Client: My target is the bacterial peroxide-responsive repressor PerR: MLTTGLLSSIINSNKNNNSYSFNESAAMKYSRQRELVLQAVRENPIHPTADQVYHILKKDNPQISLATVYRNLNLLSQTGQIVKIPLPNQGDRFDGHTVPHYHMLCQQCGQVFDLQLSLLDGLDEQIQASTGFAVTGHQLIVTGYCPHCQQAGADSTAH

The starting design is a 63-residue minibinder: SLSFEEQFIALARRERESLKEELGGDYSFEEFMKQEGPMMLEEWMFLLKWKAKKEAKGSSANQ

Structure prediction before any mutation:
């Protein structure tokens, strides 16, 4: 069990400038790190991994940890400011474009592409009507081989 | 019933396990909290404020 002294210390860390309770100076420092993570995703529309975001930010922010980057990516996803693209065998990817759209994963090179397919309007409503489930959304990730990898004969069907 | 601190510690234990699975690493929970705890507390409070704001809007919209 962690002591309550550690939690109190966390709450009362660094008071650089003012009389605000709740140590607003420390809160501003941490929210700035979150803003840096958000901008890194938005400015690098390559569907980056957490590791890629970390290396982008580390150049100008040498104190940032990979754990901090990953937690803030998840927090930003939970609050709808970015989209998390879960890829079980490849690690999560992150997308600054929050307007609903679909994705494709190349199984050879691991690159993620935006899928230029109109949304399947009515899918959620149809599922709710047929199942009674309270549907809150869906994601779609199509898997396959991008044109470049097909041309290189990248899968075992070339054998 | 869990206190605020107990709820945060429980959350932090789940976060450590998730990060360990995703990113690797083998720090003790105490070492993890020393390094990441202050930031996680701010992040959790930010999320709680966001959820409260969303619930207030949702209650209004669902009437």
């Amino acid at each position: 069990m962690l002591t309550t002294g550690l939690l109190s210390s966390i709450i009362n860390s660094n008071k650089n400038n003012n009389s605000y309770s709740f140590n607003e100076s420390a809160a501003m420092k941490y929210s700035r790190q979150r803003e840096l993570v958000l901008q890194a995703v938005r400015e690098n529309p390559i569907h980056p991994t957490a590791d890629q975001v970390y290396h982008i930010l580390k150049k100008d922010n040498p104190q940032i940890s990979l754990a901090t980057v990953y937690r803030n990516l998840n927090l930003l996803s939970q609050t709808g400011q970015i989209v998390k693209i879960p890829l079980p065998n490849q690690g999560d990817r992150f997308d600054g474009h929050t307007v609903p759209h679909y994705h494709m994963l190349c199984q050879q090179c691991g690159q993620v592409f935006d899928l230029q397919l109109s949304l399947l309007d009515g899918l959620d409503e149809q599922i709710q009507a047929s199942t009674g489930f309270a549907v809150t959304g869906h994601q779609l990730i199509v898997t396959g081989y991008c044109p470049h990898c097909q041309q290189a004969g990248a899968d075992s069907t070339a054998h | 019933s869990l206190s605020f601190e107990e709820q945060f510690i429980a959350l932090a234990r789940r976060e450590r396990e998730s990060l360990k699975e995703e990113l690797g690493g083998d720090y003790s929970f105490e070492e993890f909290m020393k390094q990441e705890g202050p930031m996680m507390l701010e992040e959790w409070m930010f999320l709680l404020k966001w959820k409260a704001k969303k619930e207030a809007k949702g209650s209004s919209a669902n009437q």

Where does it sit?

Consultant: The site is mostly helical. It includes the target's nonpolar Leu2, Leu6, Leu7 and Ile10, a patch around Tyr30 and Arg34, and a stretch from Ser65 to Thr79. The binder's first helix lies against target Leu7, Ala67 and Tyr70, while its second reaches Tyr30, Arg34, Arg71 and Leu75. All structures and binding outcomes here are predictions, with no measurements behind them. Each candidate is compared with the working design, meaning the best so far.

Client: How does F32Y alter the way the binder recognises the target?

Consultant: Predicted recognition improves greatly. Phe32, in the binder's second helix, has no steady target contact, whereas Tyr32 hydrogen-bonds to target Arg71. The added hydroxyl probably gives the ring a way to engage that polar side chain. Binder Leu41 also gains contact with target Phe22. F32Y enters the working design.

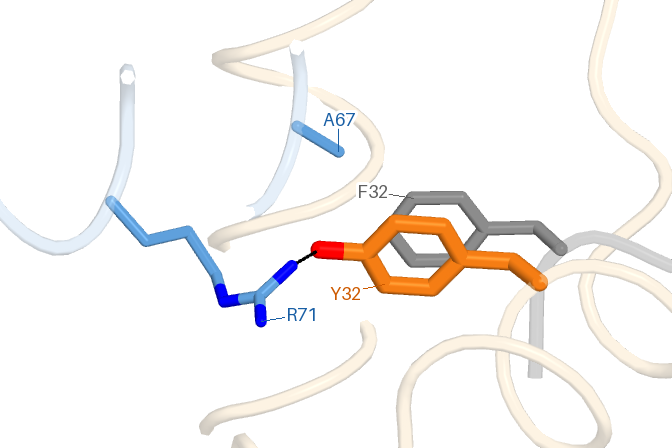
F32Y beside target Ala67 and Arg71, with the old side chain gray, the new one orange and target residues blue. The close-ups each come from a single predicted structure, whose polar contacts are dashed; the description keeps to bonds found in a majority of the models.

Client: What is the expected outcome of Y32F/F46D?

Consultant: Binding is likely much impaired. The reversion removes the hydrogen bond to target Arg71. Farther along the second helix, Phe46 rests against target Arg34 and Leu75, but Asp46 instead meets Met28 and Lys29, bonding to the latter's backbone, and the binder shifts. This pair alone cannot apportion the blame, and neither mutation is kept.

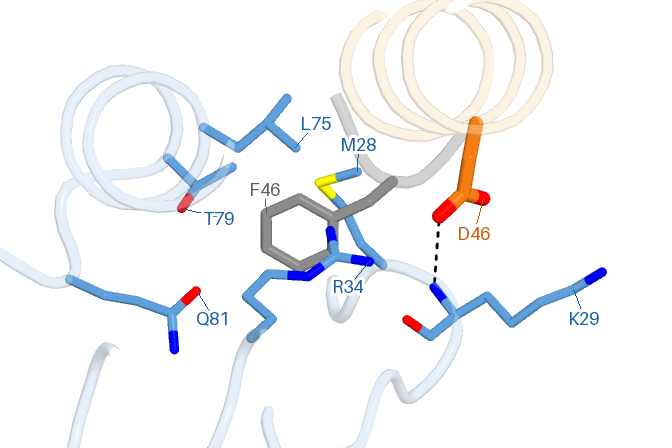
F46D with target Met28, Lys29, Arg34 and Leu75.

Client: Does E43M favour binding or disfavour it?

Consultant: It strongly disfavours it in the prediction. Glu43, in the binder's second helix, forms a salt bridge with target Arg71 and a hydrogen bond with Asn72. With Met43, no reliable binding arrangement emerges, plausibly because an uncharged, greasy side chain cannot replace those interactions. Glu43 stays.

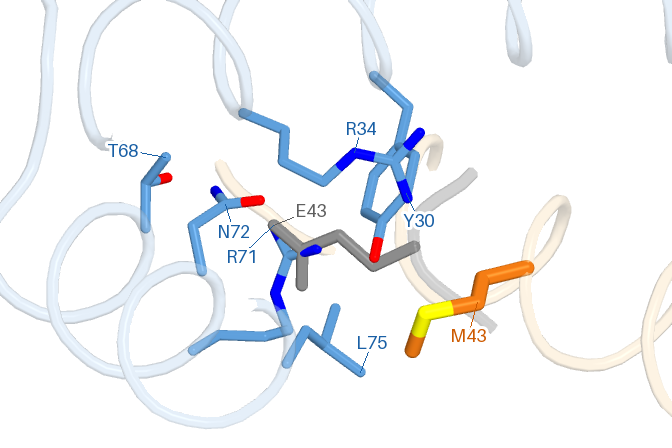
E43M with target Arg71, Asn72 and Leu75.

Client: In the model, does M40V tighten or loosen the complex?

Consultant: It tightens the modelled complex. Both side chains lie against target Arg71 from the second helix, so the local contact does not explain the gain. Elsewhere, binder Phe8 reaches target Ile10 and the backbone of binder Pro38 bonds to target Asn14, although Leu41 leaves target Phe22. A small settling of the interface may be responsible. M40V is carried forward.

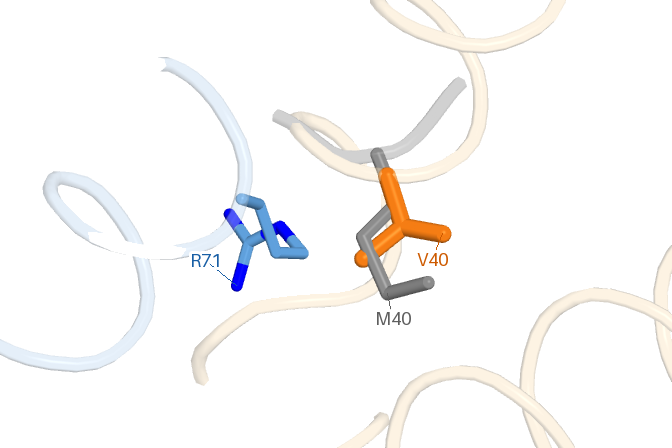
M40V beside target Arg71.

Client: What does E36R/E43M do to recognition?

Consultant: Predicted recognition worsens sharply. Binder Glu36, also in the second helix, hydrogen-bonds to target Ser65 and Thr68 and, like Glu43, pairs with the charge of Arg71. The candidate removes both acids, adds a potentially repulsive positive charge, and cannot be placed with confidence. Since E43M is damaging alone, the share due to E36R is unknown. Both are dropped.

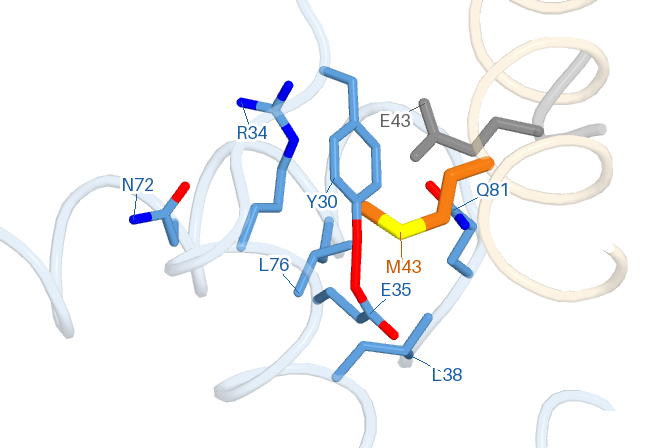
E43M with target Tyr30, Arg34 and Asn72.

Client: How is F46E expected to compare with the working design?

Consultant: It is likely far weaker. Glu46 only grazes target Arg34 and gives up the ring's contact with Leu75, while binder Pro38 loses its hold on target Asn14 and Tyr30. An acid near an arginine may look attractive, but here Arg34 seems to serve as a surface for a ring to lie on. Phe46 remains.

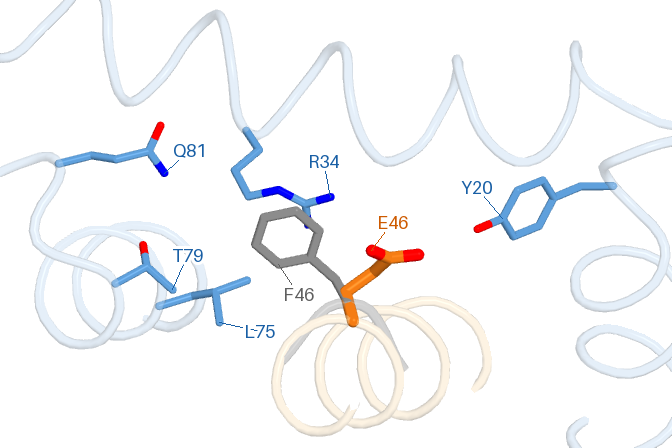
F46E with target Arg34, Leu75 and Thr79.

Client: Is binding favoured or disfavoured by F46D/W50F?

Consultant: Heavily disfavoured, the model suggests. Asp46 again trades target Arg34 and Leu75 for Met28 and Lys29. A helical turn away, Phe50 keeps the tryptophan's contact with target Thr79 and adds Ala26, Ala27 and Met28. Meanwhile, binder Tyr32 loses its hydrogen bond to target Arg71, and Glu36 its bond to target Thr68. The new contacts apparently fail to compensate, though the effect of W50F alone is unknown. Neither is kept.

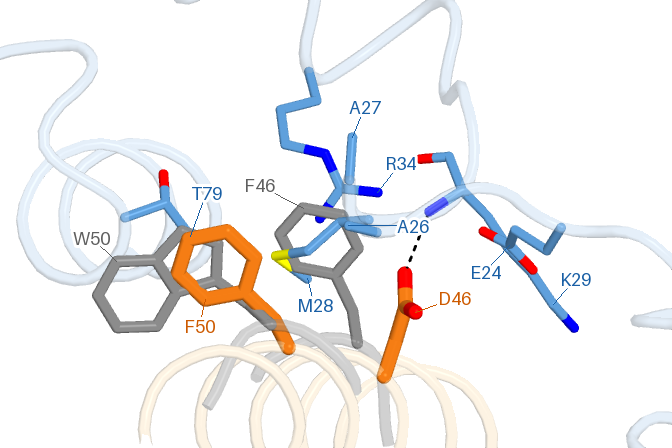
F46D/W50F with target Ala26, Ala27, Met28, Lys29, Arg34 and Thr79.

Client: Does L41I make the complex tighter or looser?

Consultant: The modelled complex loosens. From the second helix, Leu41 nestles against target Ile10, Ile11 and Asn14, whereas Ile41 merely brushes Ile11 and Phe22. Binder Met33 and Lys34 also lose target Leu2 and Leu6, respectively. These side chains are equal in size, so branching closer to the backbone probably fits this patch less well. Leu41 stays.

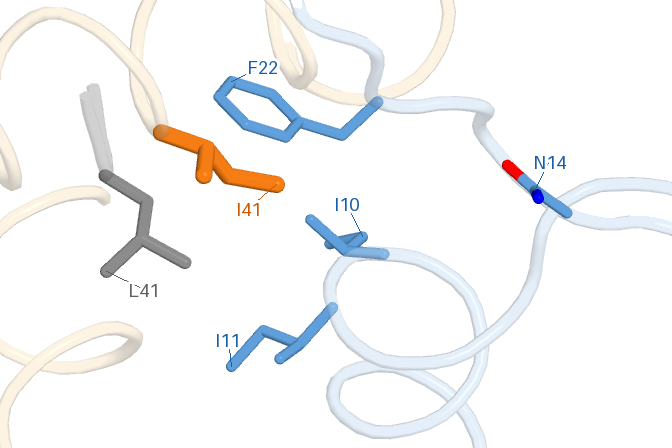
L41I with target Ile10, Ile11, Asn14 and Phe22.

Client: How does recognition respond to E22A/G25V?

Consultant: It is predicted to improve. Glu22, in the binder's first helix, touches target Tyr70 but sits near the like charge of Asp92. Ala22 keeps the contact without the charge, which may relieve repulsion. In the binder's loop, Val25 lightly touches target Leu66, where glycine has no steady partner. Binder Glu15 also gains target Arg71, and Leu23 gains target Ala50. Neither mutation can take sole credit, and both join the working design.

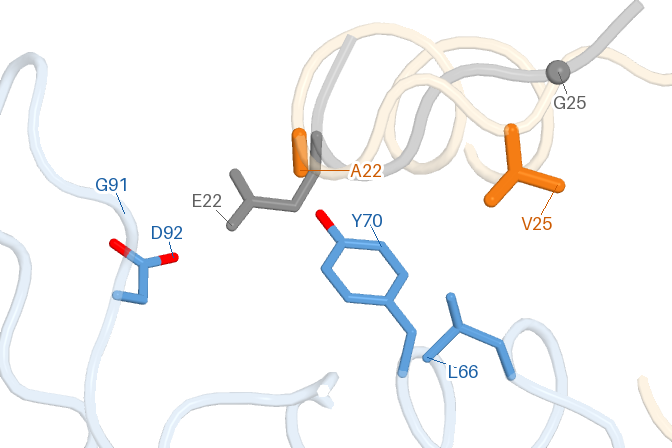
E22A/G25V with target Leu66, Tyr70 and Asp92.

Client: What should I expect from E36Y?

Consultant: Binding is likely severely impaired. Glu36 ties together target Ser65, Thr68 and Arg71, and with tyrosine there the model finds no trustworthy placement. A bulky neutral ring presumably cannot reproduce the carboxylate's hydrogen bonds and salt bridge. Glu36 is retained.

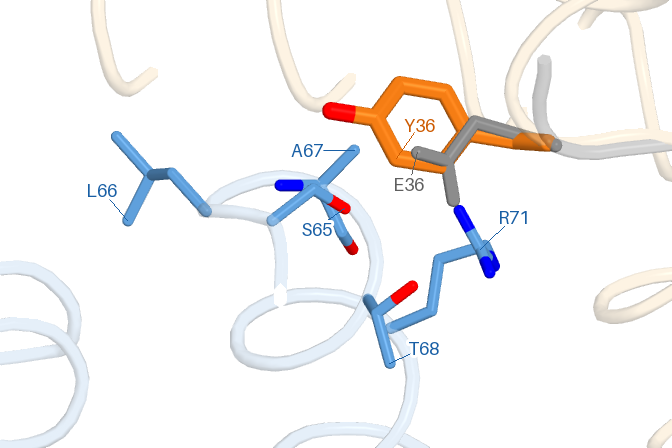
E36Y laid onto the earlier design's pose, with target Ser65, Thr68 and Arg71.

Client: Does L23V help binding or hinder it?

Consultant: Neither, it seems from the prediction. Leu23, in the first helix, touches target Ala50, Leu66 and Tyr70, while the shorter valine reaches only Leu66. Binder Glu15 loses target Arg71, but Val25 settles against target Leu66, perhaps offsetting the losses. The working design keeps Leu23.

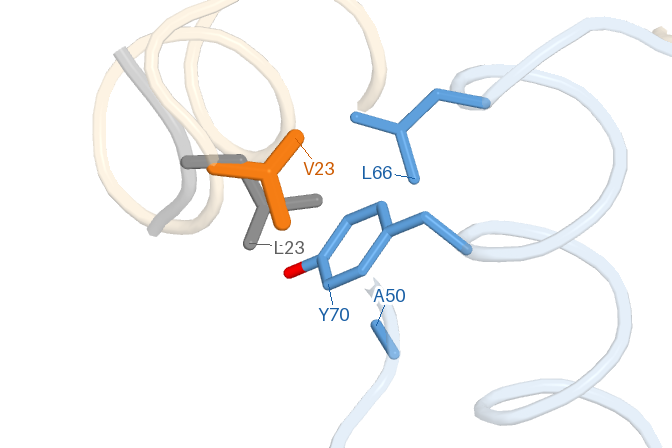
L23V with target Ala50, Leu66 and Tyr70.

Client: Does F46W tighten or loosen the complex?

Consultant: Neither; modelled binding is about the same. Trp46 preserves the contacts with target Arg34 and Leu75 and extends to Thr79. The patch appears to accept a larger aromatic ring without rewarding it, so Phe46 stays.

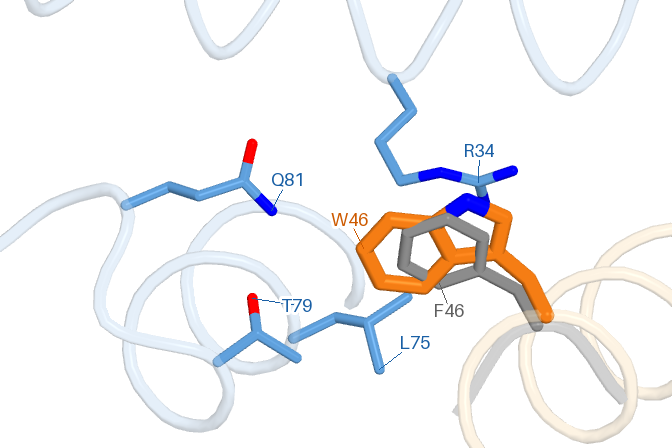
F46W with target Arg34, Leu75 and Thr79.

Client: How does L23F/E43W affect recognition?

Consultant: Predicted recognition becomes much worse. Phe23 adds bulk where leucine meets target Ala50, Leu66 and Tyr70, and Trp43 removes the acid that engages target Arg71 and Asn72. The resulting complex is too uncertain to read new contacts from. Given E43M, losing Glu43 could be explanation enough, so L23F cannot be judged separately. Neither is adopted.

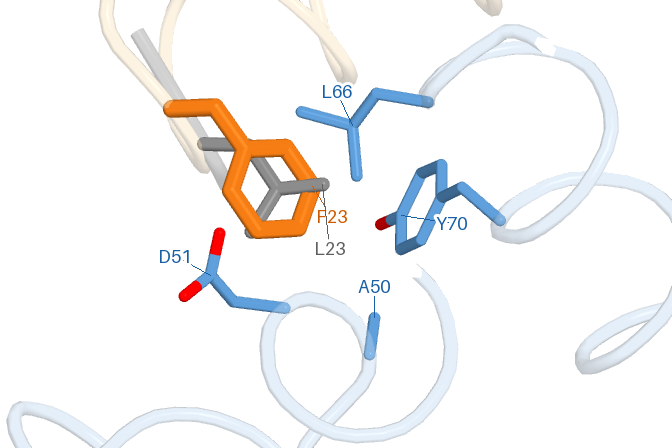
L23F with target Ala50, Asp51, Leu66 and Tyr70.

Client: What is the expectation for F46N?

Consultant: Binding is likely far poorer than the working design's. The binder has no dependable position with Asn46. A small polar amide probably cannot cover target Arg34 and Leu75 as the ring does, which suggests that the trouble with acids here goes beyond their charge. Phe46 is retained.

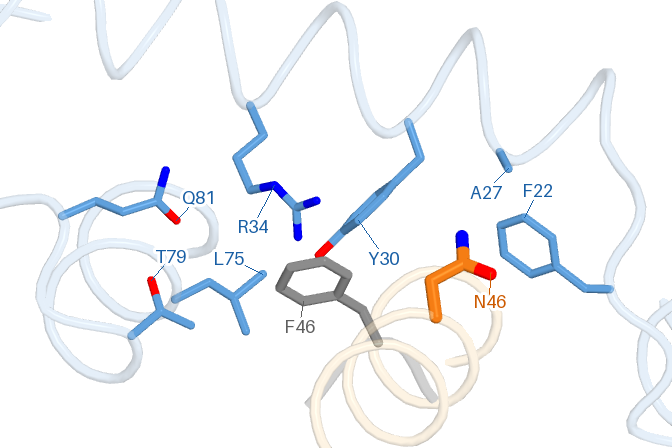
F46N with target Tyr30, Arg34 and Leu75.

Client: Does F46Y favour or disfavour binding?

Consultant: Neither, as far as the model shows. Tyr46 lies against target Arg34 and Leu75 and adds a hydrogen bond to Gln81. That bond brings no clear gain, perhaps because it only replaces bonds to water. The working design is unchanged.

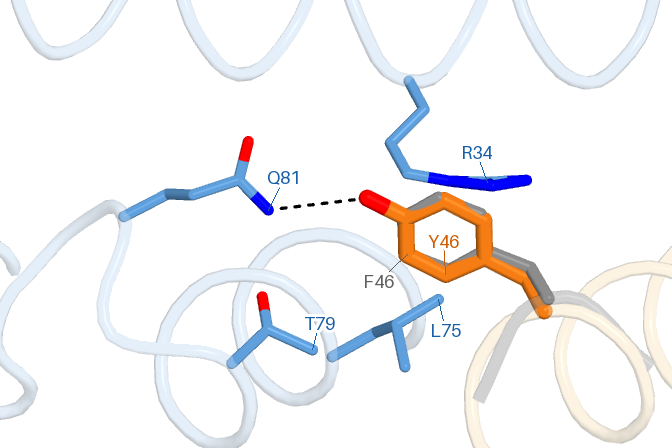
F46Y with target Arg34, Leu75 and Gln81.

Client: Is the complex tighter or looser with G37Y?

Consultant: It is predicted to be much looser. Gly37, in the binder's second helix, only just reaches target Ile10, and Tyr37 leaves the binder without a convincing fit. There may be no room for a large ring, so a residue with little contact is not necessarily free to change. Gly37 stays.

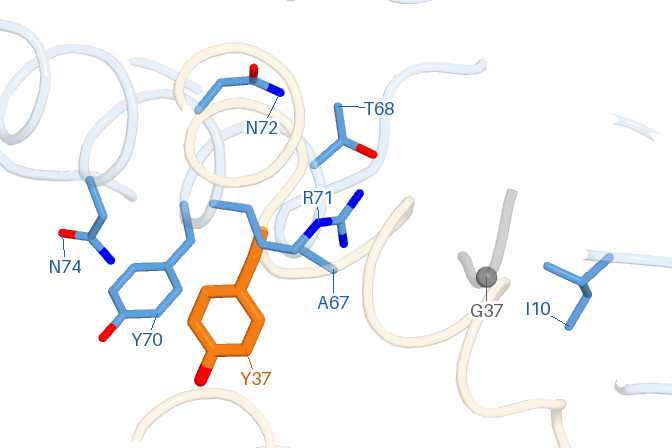
G37Y laid onto the earlier design's pose, with target Ile10, Thr68 and Arg71.

Client: How does M39T change recognition?

Consultant: Predicted recognition is essentially unchanged. Met39, in the second helix, spans target Tyr30 and Thr68. The shorter Thr39 keeps only Tyr30, while binder Glu43 gains packing against target Asn72. Methionine's reach seems dispensable, but the mutation offers no advantage and is not kept.

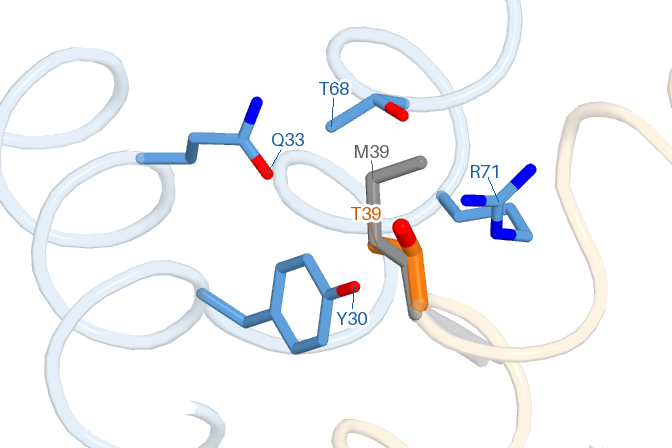
M39T with target Tyr30 and Thr68.

Client: How is P38M expected to fare?

Consultant: Binding is likely comparable to the working design's. Pro38, in the second helix, touches target Ile10 and Tyr30. Met38 keeps both and adds target Phe22, which binder Leu41 and Glu42 now also reach. The contacts do not explain why this extra packing brings no benefit. Pro38 remains.

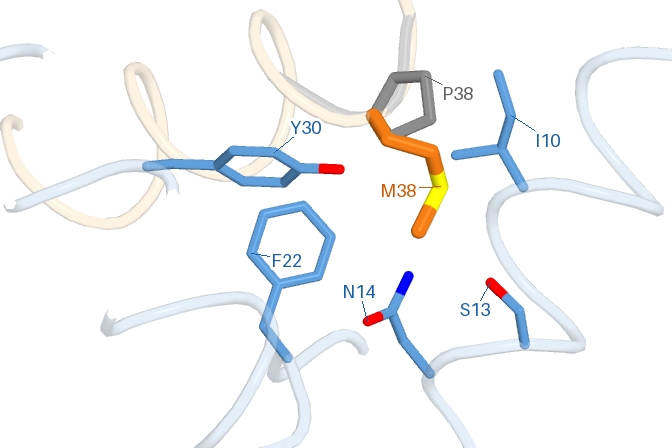
P38M with target Ile10, Phe22 and Tyr30.

Client: Which design comes out best overall?

Consultant: The one carrying E22A/G25V/F32Y/M40V, which is predicted to bind far better than the start and has a confidently modelled interface. Its sequence is: SLSFEEQFIALARRERESLKEALGVDYSFEEYMKQEGPMVLEEWMFLLKWKAKKEAKGSSANQ

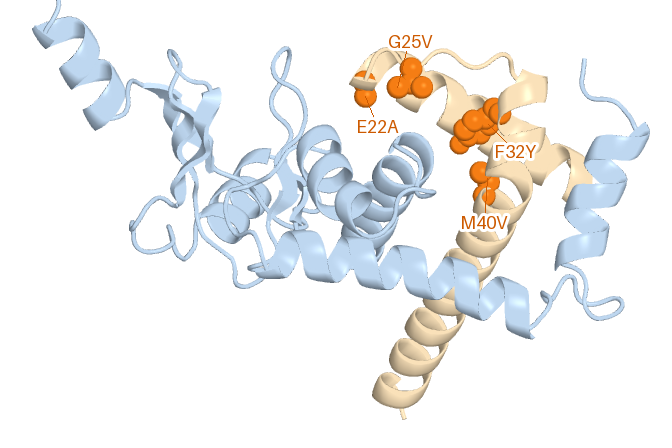
The whole final complex, with the target pale blue, the binder pale orange and the side chains of E22A/G25V/F32Y/M40V as orange spheres.

Client: So what does this target want from a binder?

Consultant: The predictions favour a polar network around target Arg71. Binder Glu36 and Glu43 form salt bridges to it, Tyr32 adds a hydrogen bond, and the compact Val40 sits alongside. The same acids also bond to target Ser65, Thr68 and Asn72.

Around that network, they favour an aromatic ring at binder position 46 to cover target Arg34 and Leu75, with phenylalanine, tyrosine and tryptophan about equal. Leucine is preferred to isoleucine at binder position 41, facing target Ile10 and Asn14. Binder Ala22 and Val25 help as a pair, possibly by removing an acid near target Asp92. Binder positions 23, 38 and 39 are more forgiving, accepting valine, methionine and threonine, respectively.

The predictions argue against replacing the binder's Glu36 or Glu43 with greasy or aromatic residues, putting an acid or small amide at position 46, or placing a bulky ring at Gly37. Added contacts alone do not promise better predicted binding, especially when they come at the cost of the bonds around target Arg71.